Fitting a helical minibinder to a phospholipid-binding protein

A binding site made largely of loops poses a mixed chemical problem: exposed backbone groups need hydrogen-bond partners, while nonpolar side chains beside them need shelter from water. Here the site belongs to a phospholipid-binding protein from Lactobacillaceae, and a 66-residue minibinder meets it with two helices. All structures and outcomes come from computation, not from measurement.

Target sequence: MKIDIPVTNGYLPDKFGKHAADEFKRDGGPIRSFPITLTDVPAGTKTFAVTMIDHDAIPVGGFTWIHWVAANIDGSLTVIPENASLDPAIQMTYGKNSQGGHMVNNPDEALGTHYTGPMPPDKDHRYTTTVYALDDQLPLQDGFWLNELWDAMEGHVLAQATEVVLSRV

Starting binder: SEQLYYLYRYERTAERMLRNARADLAKSPPDSPAAHYYRDAIEALKRALKNIRELIREQKEKEAAQ

Backbone model:
């Protein structure tokens, strides 16, 4: 399986991060998810799961930052479309990102349970996106944690693909 | 500026995390493993907040020089 994320010279377009126009933001948080094209998806794939993580946040804030956790996306899609995180036509189970974590506990539930895009504070950061192809729906409810995703995926992963993109400071 | 806006946003997030860690320490049994964890988390968050405030200071200086 392969994934493709739109980039220019390895950089995620500004539409999907802190440099976006205000219409792509919620309370200053960039909330429009980028599209993901899927190829060579294994036969028997029923659902996808998506994670997006910034390890370059560790030297600044002390922790890896989780930007997107989603599960139970329709496994027949060849494209997870732009804005799929917020688009009600694209059904998924919404996982908590770091804004929704216990320590941050952002009162805006939408910012904590959907794609929240890159906001690198010090320099360009690398954002690692992984898509998992799964042979079943997972028994997850909205507000699930990334560790619960990992537990639920055990024995169901047919393939996975990872792409690393840059976002500019 | 946009950069200062997002640096201040990050500062407010770190301040929220620090408040929440202090609240969790206050709920923890004294000298418990949880209390030790939250004391360590508070010290780490103070350091992160210091780093973020230095980034803010540096950005203000950069913009004042333009």
């Amino acid at each position: 399986m392969k994934i493709d994320i739109p980039v220019t010279n390895g950089y995620l377009p500004d539409k999907f991060g802190k440099h976006a126009a205000d219409e792509f933001k919620r309370d200053g948080g960039p909330i429009r998810s980028f599209p993901i094209t899927l190829t060579d998806v294994p036969a028997g794939t029923k659902t996808f799961a998506v994670t997006m993580i910034d390890h370059d946040a560790i030297p600044v804030g002390g922790f890896t930052w989780i930007h997107w956790v989603a599960a139970n996306i329709d496994g027949s899609l060849t494209v997870i479309p732009e804005n799929a995180s917020l688009d009600p036509a694209i059904q998924m189970t919404y996982g908590k990102n770091s804004q929704g974590g216990h320590m941050v506990n952002n009162p805006d539930e939408a910012l904590g349970t959907h794609y929240t895009g890159p906001m690198p504070p010090d320099k360009d950061h690398r954002y690692t996106t992984t898509v998992y192809a799964l042979d079943d729906q997972l028994p997850l409810q909205d507000g699930f944690w990334l560790n619960e995703l990992w537990d639920a995926m055990e024995g169901h992963v047919l393939a996975q693909a990872t792409e690393v993109v840059l976002s500019r400071v | 500026s946009e950069q200062l806006y997002y640096l201040y946003r990050y500062e407010r997030t770190a301040e929220r995390m620090l408040r929440n860690a202090r609240a969790d320490l206050a709920k923890s049994p004294p000298d418990s493993p949880a209390a030790h964890y939250y004391r360590d988390a508070i010290e780490a968050l103070k350091r992160a907040l210091k780093n973020i405030r230095e980034l803010i200071r540096e950005q203000k200086e950069k913009e004042a020089a333009q």

Each trial mutates the working design, meaning the best binder so far.

Trial 1 makes L55→I in helix 2, where leucine rests against target P121 and D122. The variant scores below the working design, and no reliable bound structure is predicted. Isoleucine is just as large but branches nearer the backbone, so shape or helix stability may be responsible.

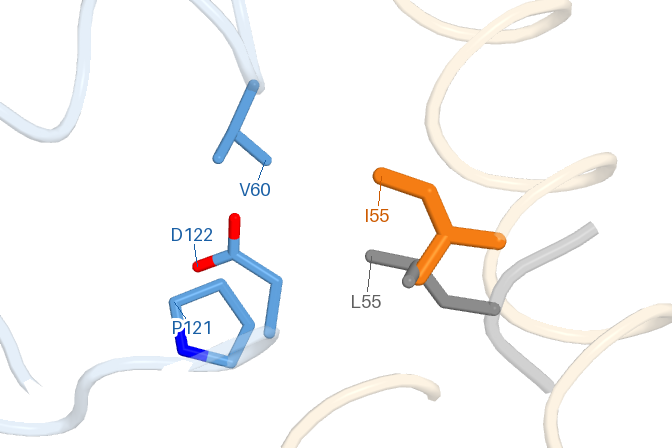
L55→I near target V60, P121 and D122, with the old side chain gray, the new one orange and target residues blue. Each close-up shows one of several predicted models, with close polar atoms joined by dashes; the text goes by what most predictions agree on, which may be fewer bonds.

Trial 2 tests Q3→M in helix 1. The glutamine hydrogen-bonds to target K18 and the backbone of P121. Predicted affinity falls, and the binder's placement becomes uncertain. Methionine has a similar length but no amide, so it probably cannot replace those bonds.

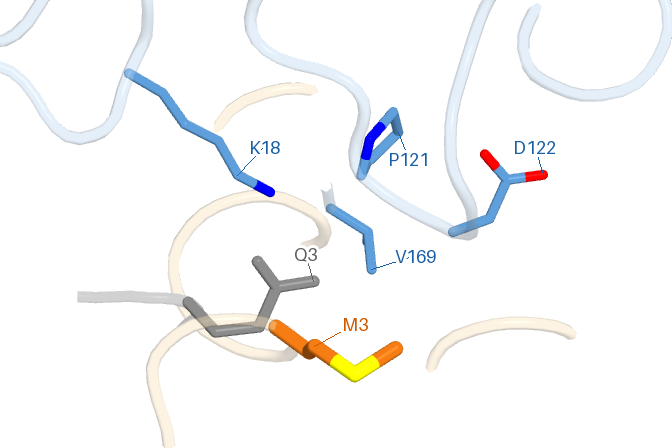
Q3→M beside target K18, P121, D122 and V169.

Trial 3, R9→M, replaces a helix 1 arginine that hydrogen-bonds to the backbone of target D27. The modelled interaction gets weaker. No dependable contacts emerge, but losing a hydrogen-bond donor is a plausible cause.

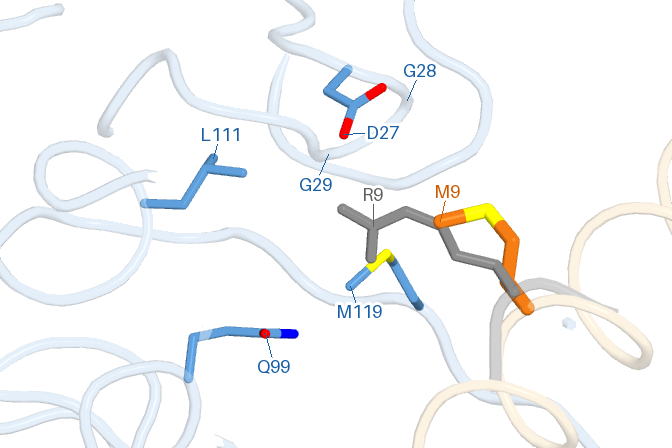
R9→M with target D27, Q99 and M119.

Trial 4 makes R16→V farther along helix 1, where arginine lies against target V104. This design ranks worse and has no trustworthy binding geometry. Valine may be too short to reach, and it generally suits helices less well.

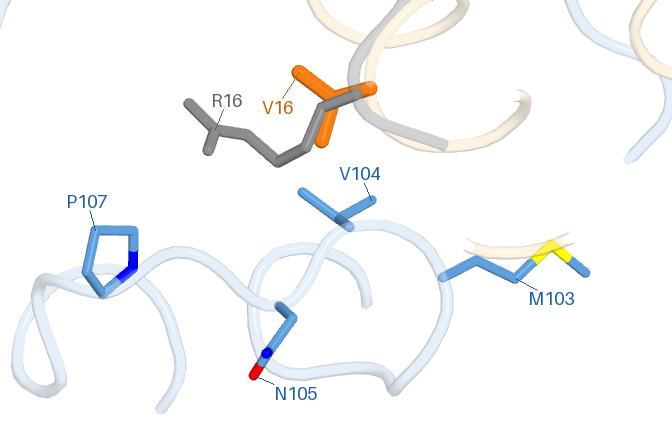
R16→V near target M103, V104 and N105.

Trial 5 combines D24→Q/L45→M. In helix 1, D24 touches and hydrogen-bonds to target H102, while L45 in helix 2 only grazes target F63 and M103. The pair is computed to be unfavorable. The bound arrangement is unresolved, and neither mutation can be blamed individually.

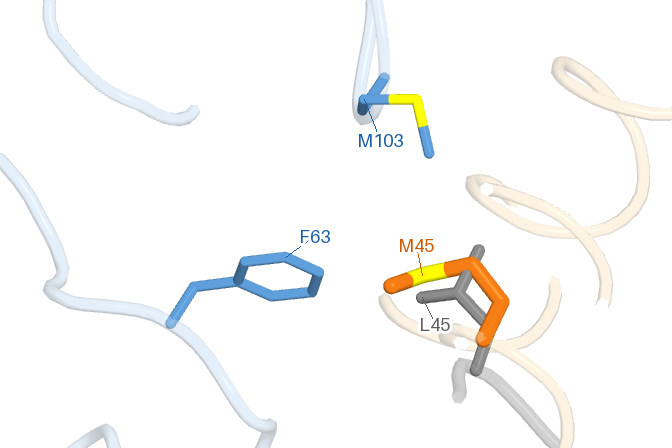
L45→M beside target F63 and M103.

Trial 6 tests Y6→W in helix 1. The tyrosine sits against target K18, G28 and M119 and hydrogen-bonds to K25 and the G28 backbone. Predicted affinity drops, with no convincing placement for the binder. Tryptophan is bulkier and lacks the hydroxyl, so it probably disturbs this combination of packing and polar contacts.

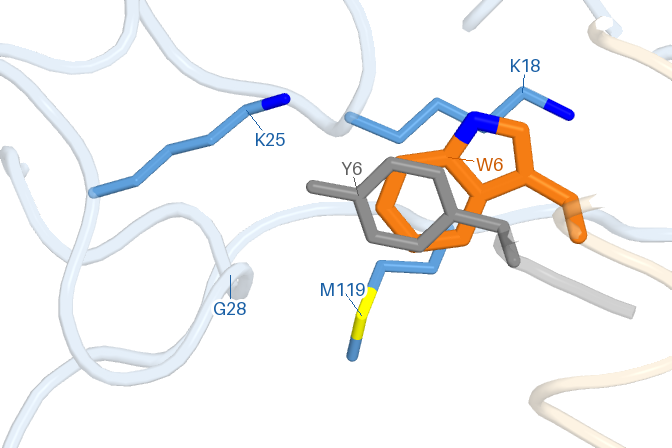
Y6→W among target K18, K25, G28 and M119.

Trial 7 changes the neighboring tyrosine, which covers target G28, through Y5→T. The result scores below the working design, and its contacts cannot be assigned reliably. Glycine leaves backbone exposed for a flat ring to cover, something a small threonine would likely do poorly.

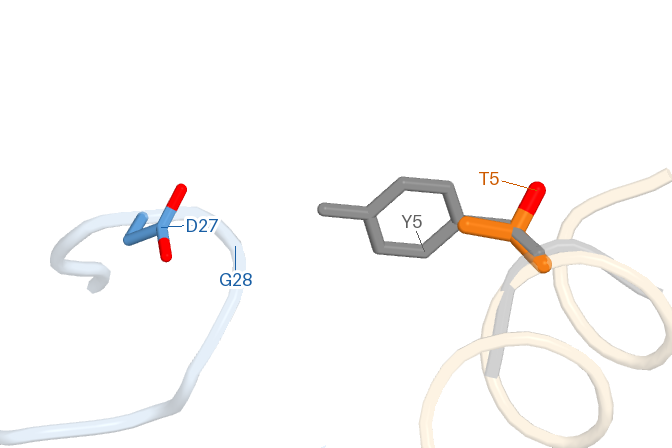
Y5→T next to target D27 and G28.

Trial 8 makes R9→E, again replacing the arginine bonded to the backbone of target D27. The variant ranks worse, and its position on the target is unclear. Glutamate cannot donate that bond, and its negative charge may repel the target aspartate.

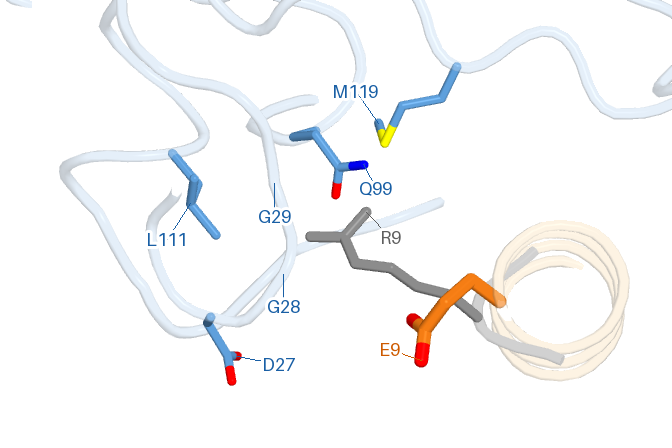
R9→E with target D27, Q99 and M119.

Trial 9 introduces A48→F in helix 2, where alanine touches target G61. The ranking is essentially unchanged, so alanine stays. Phenylalanine reaches target V60 as well as G61, and binder N51 gains a hydrogen bond to the V60 backbone. Meanwhile binder Y10 trades its contacts with target V60 and G61 for contacts with M119. The gains and losses may simply cancel.

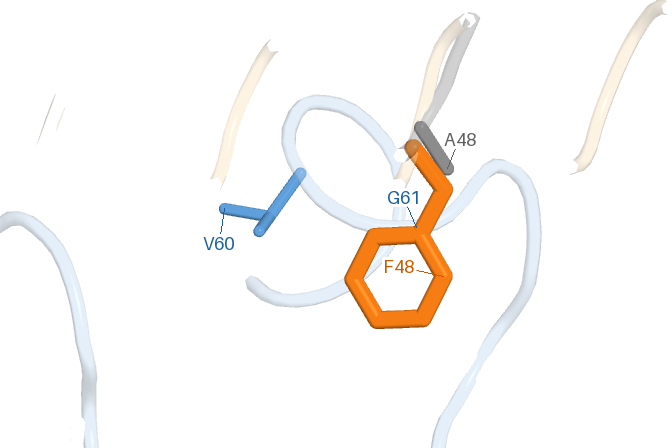
A48→F beside target V60 and G61.

Trial 10, Q3→P, replaces the glutamine that bridges target K18 and P121. The modelled interaction weakens, leaving no reliable complex. Like methionine, proline lacks the side-chain amide, which suggests a shared cause, and it also constrains the backbone. The starting sequence is still the working design.

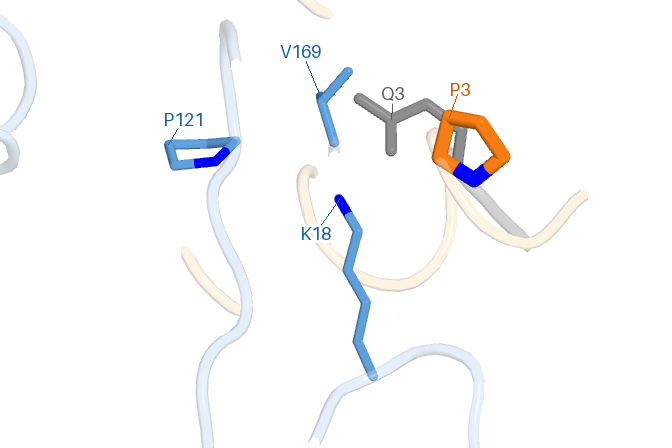
Q3→P laid onto the earlier design's pose, near target K18, P121 and V169.

Trial 11 pairs Y10→W/E58→K. In helix 1, Y10 contacts target V60 and P121 and hydrogen-bonds to the G61 backbone, whereas E58 in helix 2 has no consistent target contact. Predicted affinity rises, and both mutations are carried forward. W10 lies against target W65, M119 and P121 and hydrogen-bonds to the M119 backbone, while K58 still has no regular partner. A broad ring with an NH donor seems suited to this nonpolar patch, although the trial does not separate its effect from the charge reversal.

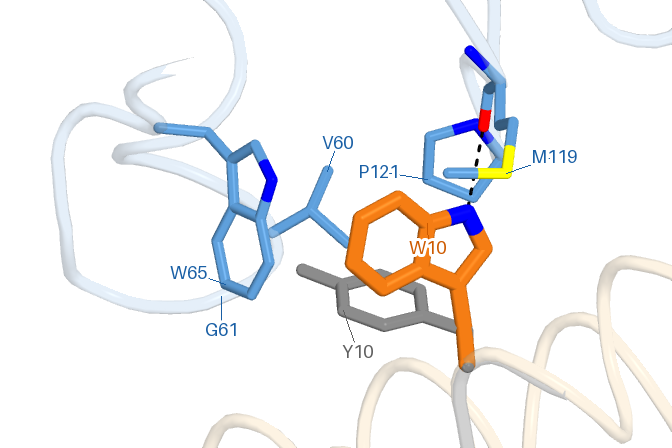
Y10→W among target V60, G61, W65, M119 and P121.

Trial 12 makes E2→N/N20→V, both in helix 1. E2 touches and hydrogen-bonds to target H19, and N20 bonds to the backbone of target M103. The variant scores above the working design and replaces it. N2 now hydrogen-bonds to the backbone of target K18, V20 nestles against target H102 and M103, and binder L45 loses contact with M103. Nonpolar packing may repay the hydrogen bond lost at position 20, but either mutation could account for the gain.

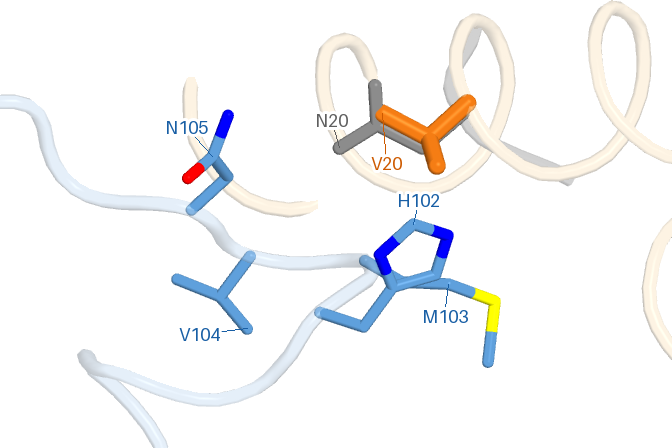
N20→V near target H102, M103, V104 and N105.

Trial 13 tests R9→Y, exchanging the arginine that still bonds to the backbone of target D27. The modelled interaction gets stronger, and tyrosine is kept. Y9 hydrogen-bonds to target Q99 and leans on M119, although binder T13 and R16 lose their packing against target V104. A ring tipped with a hydroxyl apparently serves both partners in a way that methionine, glutamate and arginine do not.

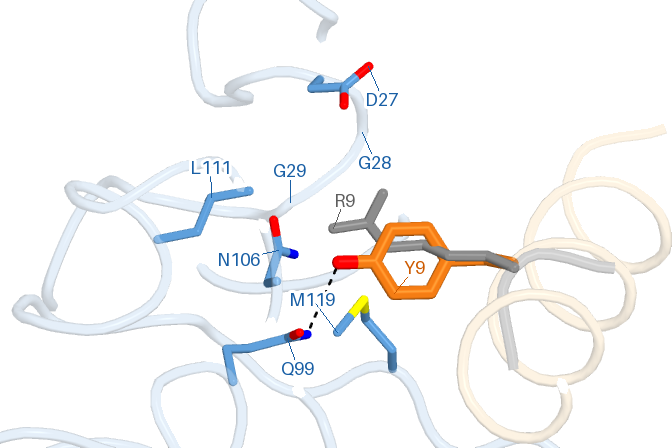
R9→Y with target D27, Q99, N106 and M119.

Trial 14 introduces A14→R at a helix 1 position with no persistent target contact. The mutation is computed to be favorable and joins the working design. Arginine reaches target G61, touching it and hydrogen-bonding to its backbone. Binder W10 shifts from target W65 to V60 and G61, and binder M17 picks up W65. The long side chain likely helps by reaching backbone that alanine cannot, though the nearby repacking may contribute too.

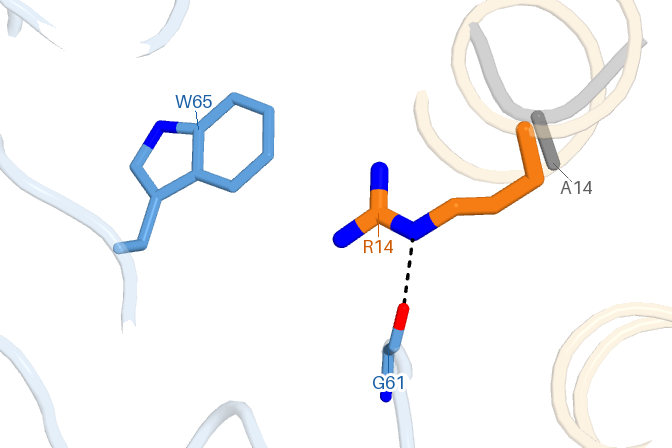
A14→R beside target G61 and W65.

Trial 15 makes Y9→R, replacing the tyrosine that engages target Q99 and M119. This design ranks worse, so Y9 remains. Arginine recovers its bond to the backbone of target D27, and binder R14 gains contact with target W65. These apparently do not compensate for the tyrosine's combined packing and hydrogen bonding.

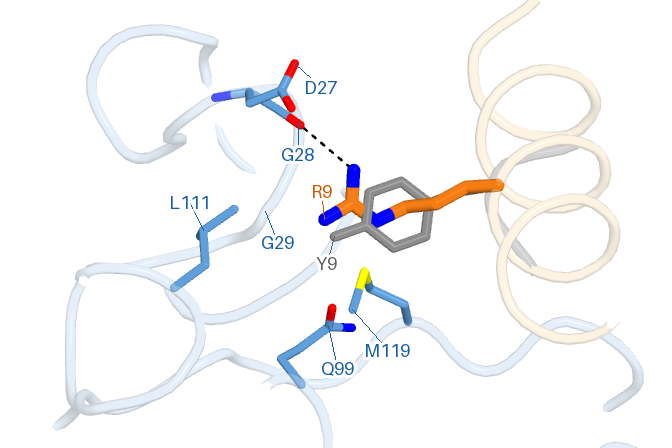
Y9→R with target D27, Q99 and M119.

Trial 16 combines Y6→W/V20→I. Y6 hydrogen-bonds to target K25 and G28 while lying against K18, G28 and M119, and V20 contacts target H102 and M103. Predicted affinity falls sharply, and neither mutation is kept. W6 bonds to the backbone of target K18 and touches K18, K25, G29, P30 and M119, but the tyrosine's hydrogen bonds are gone and binder Y5 leaves target G28. I20 merely brushes target H102 through N105. New polar contacts elsewhere, including a salt bridge from binder R12 to target D27, do not rescue the design. Both larger side chains may fit poorly, but only Y6→W has been tested alone.

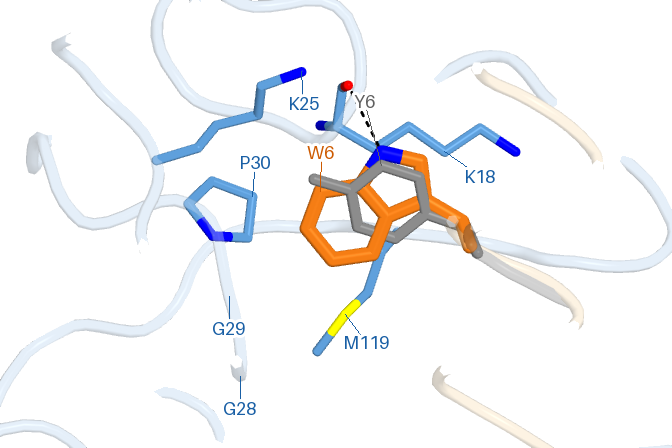
Y6→W among target K18, K25, G28, G29, P30 and M119.

The best design is therefore that of trial 14. It carries E2→N/R9→Y/Y10→W/A14→R/N20→V/E58→K, ranks far better than the start and has a confidently predicted interface.

Final binder: SNQLYYLYYWERTRERMLRVARADLAKSPPDSPAAHYYRDAIEALKRALKNIRELIRKQKEKEAAQ

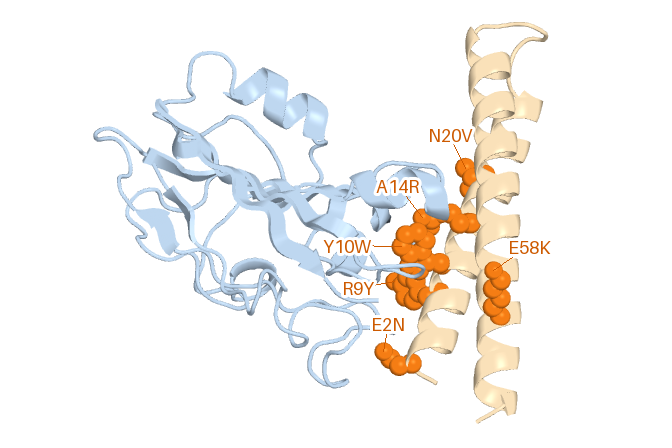
The final complex, with the target pale blue, the binder pale orange and side chains that differ from the start as orange spheres.

Against this target, the predictions favor an interface carried mainly by helix 1, with side chains that combine packing and hydrogen bonding. Binder position 3 suits an amide that links target K18 and P121. Tyrosines at 5 and 6 cover target G28, and tyrosine at 9 joins target Q99 and M119. At 14, the long donor arginine reaches the backbone of target G61. Tryptophan at 10 and a compact valine at 20 also appear suitable, though each was introduced with a second mutation. Binder M17 and D24 meet the target's nonpolar patch around M103 and its H102, respectively, but their individual contributions are untested.

The predictions disfavor removing the amide at 3, enlarging position 6 to tryptophan, placing methionine or glutamate at 9, and substituting the beta-branched residues tried at 5, 16 and 55. Added bulk at 48 brings no computed benefit, so a new contact has to be weighed against those it displaces.